Nanobody substitutions against a cupin type-2 domain-containing protein

The target is a cupin type-2 domain-containing protein, with this sequence: MQIDPRTPTTKNPPEQFTGDVWLDPIASPRDEGQRMIVAKVRFAPGARTAWHSHALGQTLHITQGVAWVQPRGQEKVEATAGQTLYCPPGEEHWHGATPDSFMEHIAMLDAADDPATTTTWLEHVNDEDYRAVLRPPG

The starting nanobody (VHH), numbered sequentially rather than by an antibody scheme, is: QLQLVESGGGLVQAGGSLRLSCTASGSDLPNGWFRQGPGKEREFVAVIFGPGGVLYYVDSVKGRFTISRDNAKNTLYLQMNSLKSEDTAVYYCAAGTNGFFGSFDYWGKGTRVTVSS

Modelled complex:
């Protein structure tokens, strides 16, 4: 057993994000057979990912604030602190904060057998799509 | 803008060794070697994954190839030992601006390795 040293917070790149987004690593593969990738990600108001997918899927657990999430071809939905979202393998989506507040989540995913396919980044989410109506609850 | 420059390729006899280098001109460190053999799709060879520097290798090179990185020089290395004819390929260095999540957005032009029997 070891206690990991703290790592510096990094700022996520504008190629893959709109607005200010910060990442703190939590876990990465350490030993043979491990694939787990976990990070804490914090979004400023209005900030969001580009559209993207993960070869083995992604789980998001919202820890603070309100998240907007949209699967490709579906309406945007809202998730709040304490909720968990699952994006299946290959599903294109984006996620981010609302315009009014910061949002923070834990991201959890598995490294793919071909590491270059773990995450596929697509186009940015423009302001019109970002502000589109939410899907009604239920 | 990140630019990646590979070097160290060449012609080598089976059983021989080569060391590839890849130097990055930006703030992001290179973190992966990939290769494309004649008539084949690109495959990964070795990757340094995550902030802990965990090393992944494709099964066919385990025990023969070693990936390493000198962060002070922004340089990624691939030590290739016990080379086989099937290792013949163009070898590419790659980096991701968000490599923690396993994306590789920048690629070098490649360095050719030919292993003769």
């Amino acid at each position: 057993m070891q206690i990991d040293p703290r790592t510096p917070t990094t700022k996520n790149p504008p190629e893959q994000f709109t607005g200010d987004v910060w990442l703190d690593p939590i876990a990465s593969p350490r030993d043979e057979g491990q694939r787990m990738i976990v990070a804490k990600v914090r979004f400023a108001p209005g900030a969001r990912t580009a559209w993207h997918s993960h070869a083995l899927g992604q789980t998001l657990h919202i820890t603070q604030g309100v998240a907007w999430v949209q699967p490709r071809g579906q309406e945007k939905v809202e998730a709040t602190a304490g909720q968990t979202l699952y994006c299946p393998p290959g599903e294109e989506h984006w996620h981010g904060a609302t315009p009014d507040s910061f949002m923070e989540h834990i991201a959890m995913l598995d490294a793919a057998d071909d590491p270059a396919t773990t995450t596929t980044w697509l186009e940015h989410v423009n302001d019109e799509d970002y502000r589109a109506v939410l899907r009604p609850p239920g | 803008q990140l630019q990646l420059v590979e070097s160290g390729g060449g012609l080598v006899q089976a059983g021989g060794s080569l060391r590839l280098s890849c130097t990055a001109s930006g703030s992001d460190l290179p973190n992966g070697w990939f290769r494309q053999g004649p008539g084949k799709e690109r495959e990964f060879v070795a990757v340094i994954f995550g902030p802990g520097g965990v090393l992944y290798y494709v099964d066919s090179v385990k025990g023969r190839f070693t990936i390493s990185r000198d962060n002070a020089k922004n340089t990624l290395y691939l030590q290739m030992n016990s080379l086989k004819s099937e290792d013949t390929a163009v070898y590419y260095c790659a980096a991701g601006t968000n490599g923690f999540f396993g994306s590789f957005d920048y690629w070098g032009k490649g360095t050719r390795v030919t292993v003769s029997s």

All structures and binding effects here are computer predictions, not measurements.

Trial 1 is F101K. Binder F101 sits against target L23, I37, A39, A107 and L109 and makes a backbone hydrogen bond to T119. The variant is far less likely to bind, by the model, and cannot be placed reliably on the target. A charged lysine probably pays heavily for entering this nonpolar patch of strand residues. The starting design remains the current lead.

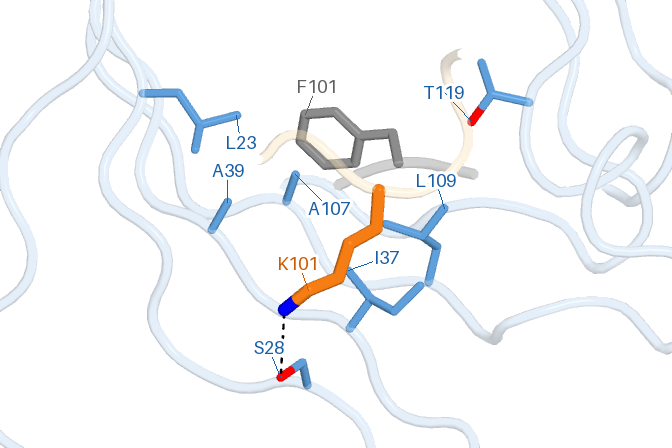
F101K near target L23, I37, A107 and L109, with the old side chain gray, the new one orange and target residues blue. These views use one predicted model apiece and draw its polar contacts as dashes; some don't hold up in repeat predictions, and the text doesn't count them.

Trial 2, D105S+Y106N, replaces two binder residues that hydrogen-bond to target Q16 and E15, respectively. The pair comes out about level in the prediction and is not kept. Binder S105 only grazes Q16, and N106 has no consistent partner. These bonds seem to contribute little, perhaps because water satisfies such polar loop residues just as well.

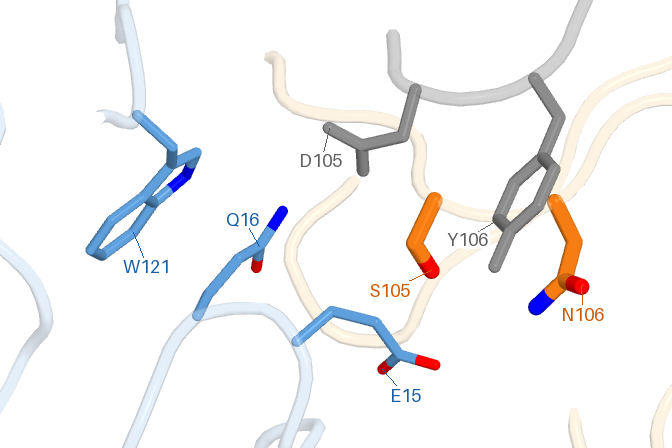
D105S+Y106N beside target E15, Q16 and W121.

Trial 3 is P51I+T97H. Binder P51 just brushes target S28, while T97 rests on target P13. Together the substitutions are predicted to boost binding, and the variant becomes the current lead. I51 lies against target P25 and makes a backbone hydrogen bond to S28, and H97 stays on P13. Replacing proline frees a backbone NH and relaxes the loop, which may allow the new bond, though neither substitution is tested alone.

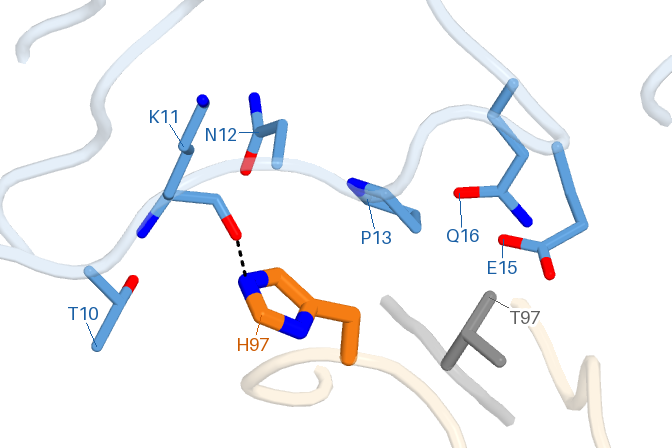
T97H with target N12, P13, E15 and Q16.

Trial 4, F101Y, adds a hydroxyl to the binder ring that, in the current lead, contacts target L23 and L109. Predicted binding is essentially unchanged, so F101 stays. The tyrosine keeps L23 and the backbone bond to target T119, and meets W121 in place of L109. The site appears to accept another aromatic ring.

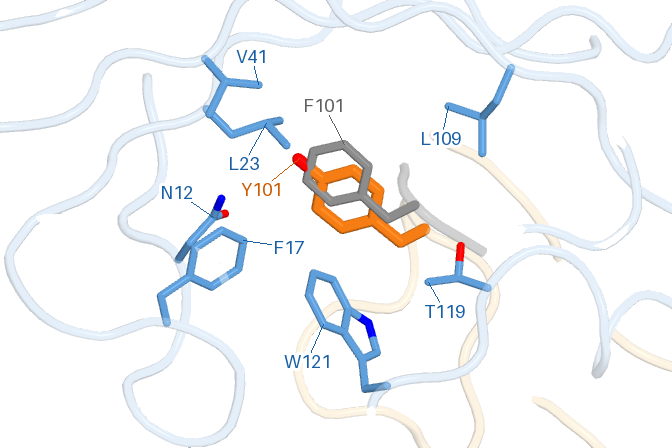
F101Y among target L23, L109, T119 and W121.

Trial 5 is G96S+G102L. Binder G96 has no stable contact with the target, and G102 only skims target P115, T118 and T119. The variant comes out ahead in the prediction, and both substitutions are carried forward. L102 presses on T118 and binder S103 settles against T119, although binder F49 loses target A111 and I51 loses P25. S96 still has no regular partner. Leucine plausibly fills space beside the target's short helix, but replacing either glycine could also steady the binder loop.

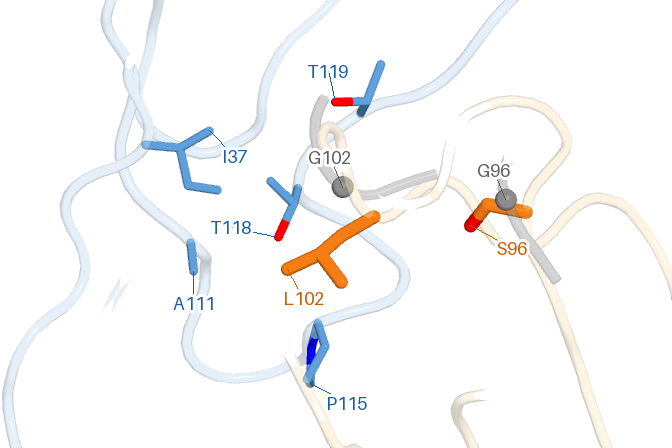
G96S+G102L with target I37, P115, T118 and T119.

Trial 6 is G52Y, at a binder glycine that scarcely reaches target P29 and R30. The variant is more likely to bind, by the model, and takes over as the current lead. Y52 lies along target S28 and R30 and hydrogen-bonds to R30. Nearby, binder I51 gains packing against P25 and S28, and V54 against target E32. Tyrosine probably suits this polar loop by offering both a broad face and a hydrogen-bonding group.

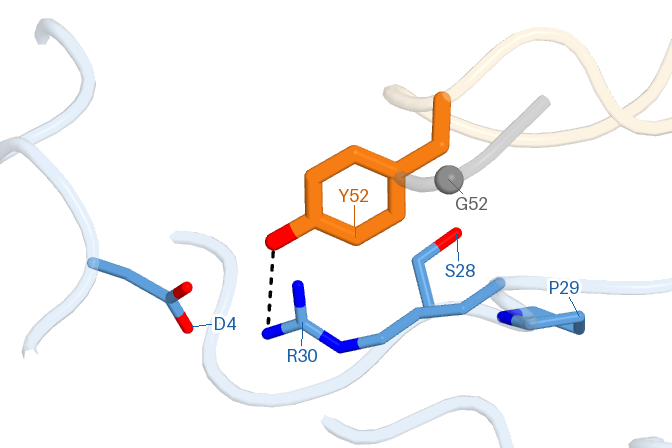
G52Y beside target D4, S28, P29 and R30.

Trial 7, Y52F+S103I, removes the hydroxyl from the binder residue bonded to target R30 and enlarges the serine resting on target T119. This is predicted to diminish binding sharply, and neither substitution is kept. F52 retains its packing but not the hydrogen bond. I103 contacts target Q16 and W121, while binder F101 and L102 both lose their backbone bonds to T119. The disturbance at T119 could matter as much as the missing hydroxyl.

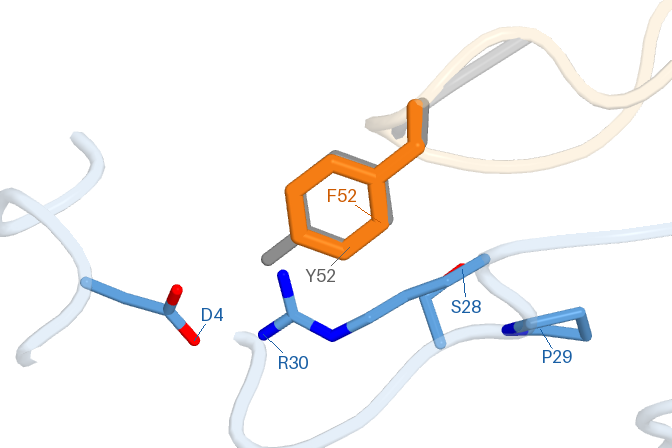
Y52F beside target S28, P29 and R30.

Trial 8 is I51D+Y52D, at two binder residues that together cover target P25, S28 and R30. The variant falls far behind in the prediction and is dropped. No dependable bound arrangement emerges, so there are no contacts to interpret. Two short, charged side chains presumably cannot replace the lost packing, even with an arginine nearby.

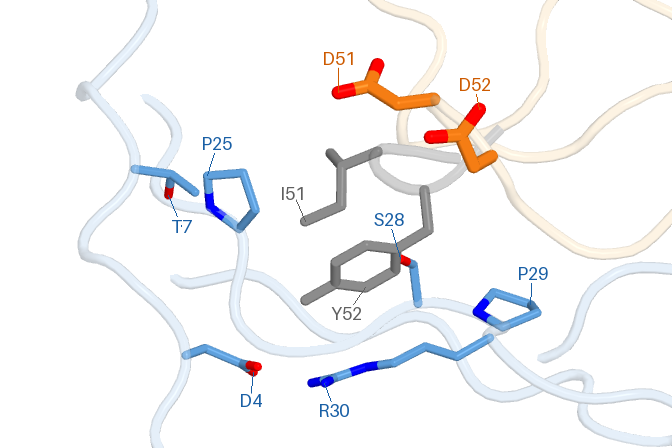
I51D+Y52D with target D4, P25, S28 and R30.

Trial 9, G50N, changes a binder glycine in faint contact with target S28. The variant is less likely to bind, by the model, so G50 stays. N50 finds no lasting partner, binder I51 loses its backbone bond to S28, and F49 leaves target I37. New hydrogen bonds elsewhere, to target D4, Q16 and W121, do not compensate. Glycine may permit a loop shape that positions its neighbors.

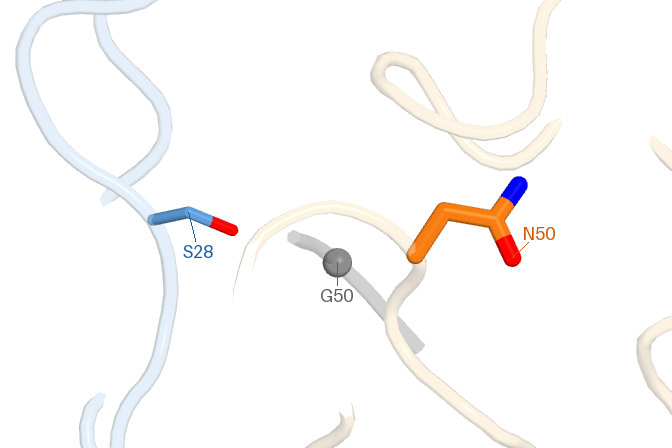
G50N with target S28.

Trial 10 is Y52R+F100V. Binder Y52 engages target S28 and R30, and F100 spans target L23, P25, I37, V38 and A39. The pair is predicted to diminish binding greatly and is set aside. R52 forms a salt bridge with target D4 but brings its positive charge close to R30, while V100 reaches only L23 and P25. Charge repulsion and reduced nonpolar coverage may both contribute.

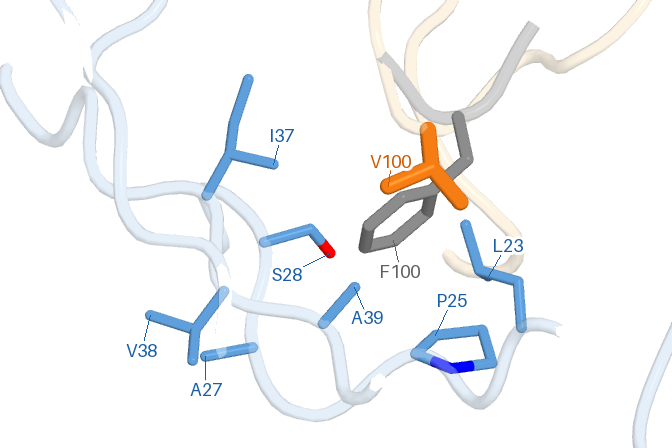
F100V with target L23, P25, I37, V38 and A39.

Trial 11 is F49L+F101W. Binder F49 contacts target P29 and I37, and F101 occupies the patch around target L23 and L109. The variant is about as likely to bind as the current lead, by the model, and is not adopted. L49 keeps only P29. W101 holds L23, A107, L109 and the T119 bond, trades I37 and A39 for target V41 and W121, and hydrogen-bonds to target N12. There seems to be room for a larger ring, though gains and losses may cancel.

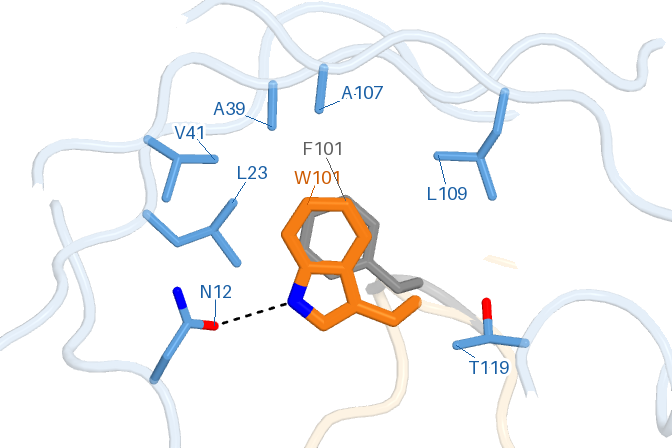
F101W among target N12, L23, V41, A107 and L109.

Trial 12, Y52I+F101A, removes one binder ring from target S28 and R30 and another from the nonpolar patch. It comes out far behind in the prediction, and the current lead stands. The binder shifts, leaving I52 in marginal contact with target D4, P5 and R30, and A101 with P115. Binder I51 also loses its hold on S28. The two rings probably help seat the binder, but their shares cannot be separated here.

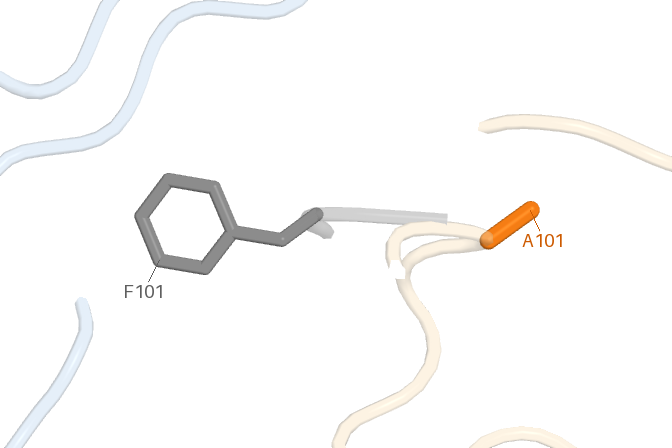
F101A, with the previous binder overlaid on the new pose.

Trial 13 is Y52M+F101Y, again changing the binder's partner for target R30 and its ring on L23 and L109. The variant is much less likely to bind, by the model, and is discarded. M52 touches R30 without a hydrogen bond. Y101 contacts target F17, L23, T119 and W121, and binder L102 loses its backbone bond to T119. F101Y alone is neutral in trial 4, so suspicion falls on Y52M or the combination, although that trial uses an earlier lead.

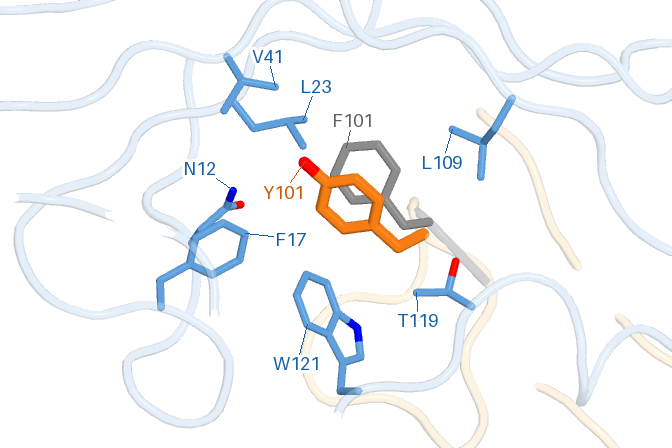
F101Y among target F17, L23, T119 and W121.

Trial 14 is Y52R+N98Y. Binder Y52 bonds to target R30, while N98 hydrogen-bonds to target N12 and rests on P13. The substitutions are predicted to diminish binding substantially and are not retained. Y98 spreads across target N12, P13, F17, L23 and W121 but lacks the hydrogen bond. R52 again pairs with target D4 while sitting near R30. Both arginine variants fare badly, consistent with repulsion, though neither isolates it.

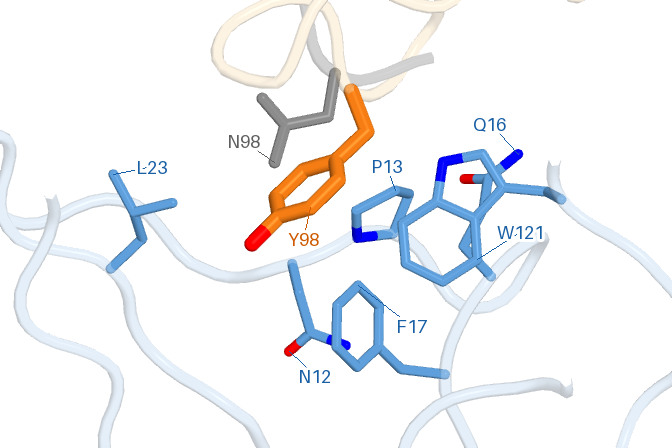
N98Y with target N12, P13, F17, L23 and W121.

Trial 15, F49M+F100L, replaces the binder rings on target P29 and I37 and on the surface around L23, P25 and A39. The prediction is roughly a tie, leaving the current lead in place. M49 contacts target P29 and A111. L100 keeps L23, P25 and I37, and binder L102 also reaches I37. Fairly large aliphatic side chains appear able to stand in for these two rings.

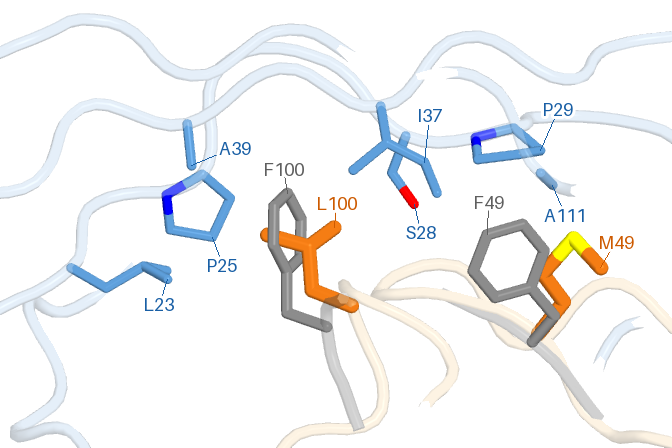
F49M+F100L with target L23, P25, P29, I37 and A111.

Trial 16 is I51Q+F104Y. Binder I51 lies on target P25 and S28 with a backbone bond to S28, and F104 covers target P115 and A116. The variant comes out behind in the prediction and is not kept. Y104 preserves both contacts, whereas Q51 only grazes target T7, P25 and S28 and loses the bond. Position 51 is therefore the likelier cause, although binder L102 also slips off P115.

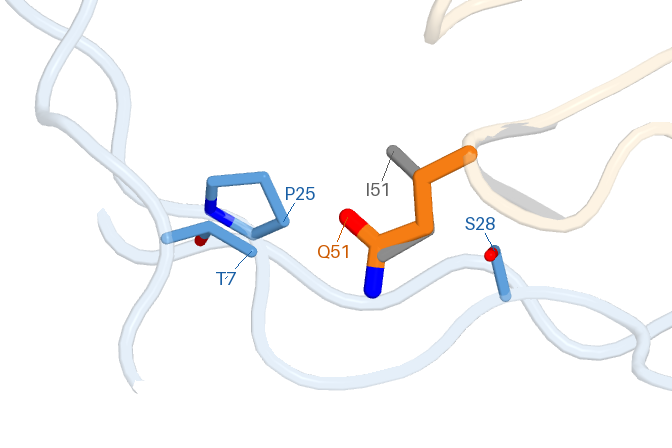
I51Q with target T7, P25 and S28.

The best design overall is that of trial 6, which carries P51I+G52Y+G96S+T97H+G102L and comes out far ahead of the start in the prediction, with a confidently modelled interface. Its sequence is: QLQLVESGGGLVQAGGSLRLSCTASGSDLPNGWFRQGPGKEREFVAVIFGIYGVLYYVDSVKGRFTISRDNAKNTLYLQMNSLKSEDTAVYYCAASHNGFFLSFDYWGKGTRVTVSS

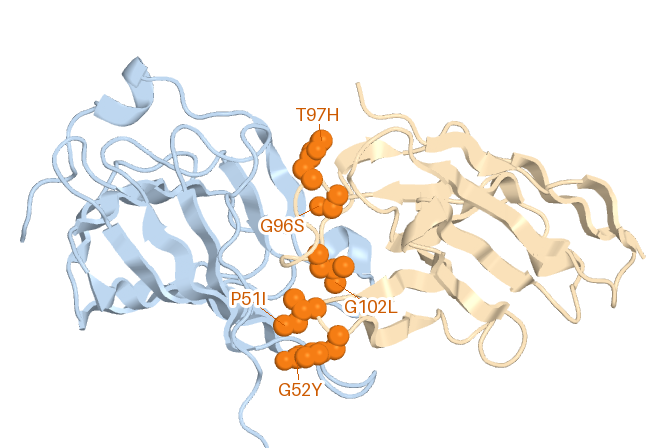
The final complex, with the target pale blue, the binder pale orange and side chains that differ from the start as orange spheres.

The predictions favor a binder that covers the target's nonpolar strands, around L23, I37, A39 and L109, with large hydrophobic side chains at positions 100 and 101. Position 101 suits an aromatic ring, with no evident advantage over phenylalanine. In paired substitutions, leucine is tolerated at 100, and leucine or methionine at 49. Along target P25 to R30, the favored binder residues are glycine at 50, isoleucine at 51 and tyrosine at 52, which combines packing with a hydrogen bond to R30. Around target P115 to T119, the best design uses binder F34, F44, V47, L102 and F104, keeps a small serine at 103, and bonds to T119 through the backbone at 101 and 102. Binder H97 and N98 cover target P13, while the polar contacts from 105 and 106 appear dispensable.

The predictions argue against lysine at 101 and asparagine at 50. Less directly, paired substitutions argue against shrinking 100 to valine or 101 to alanine, placing polar or acidic side chains at 51, replacing Y52, and adding bulk at 98 or 103. An extra salt bridge or hydrogen bond elsewhere is not expected to make up for disturbing the main contacts.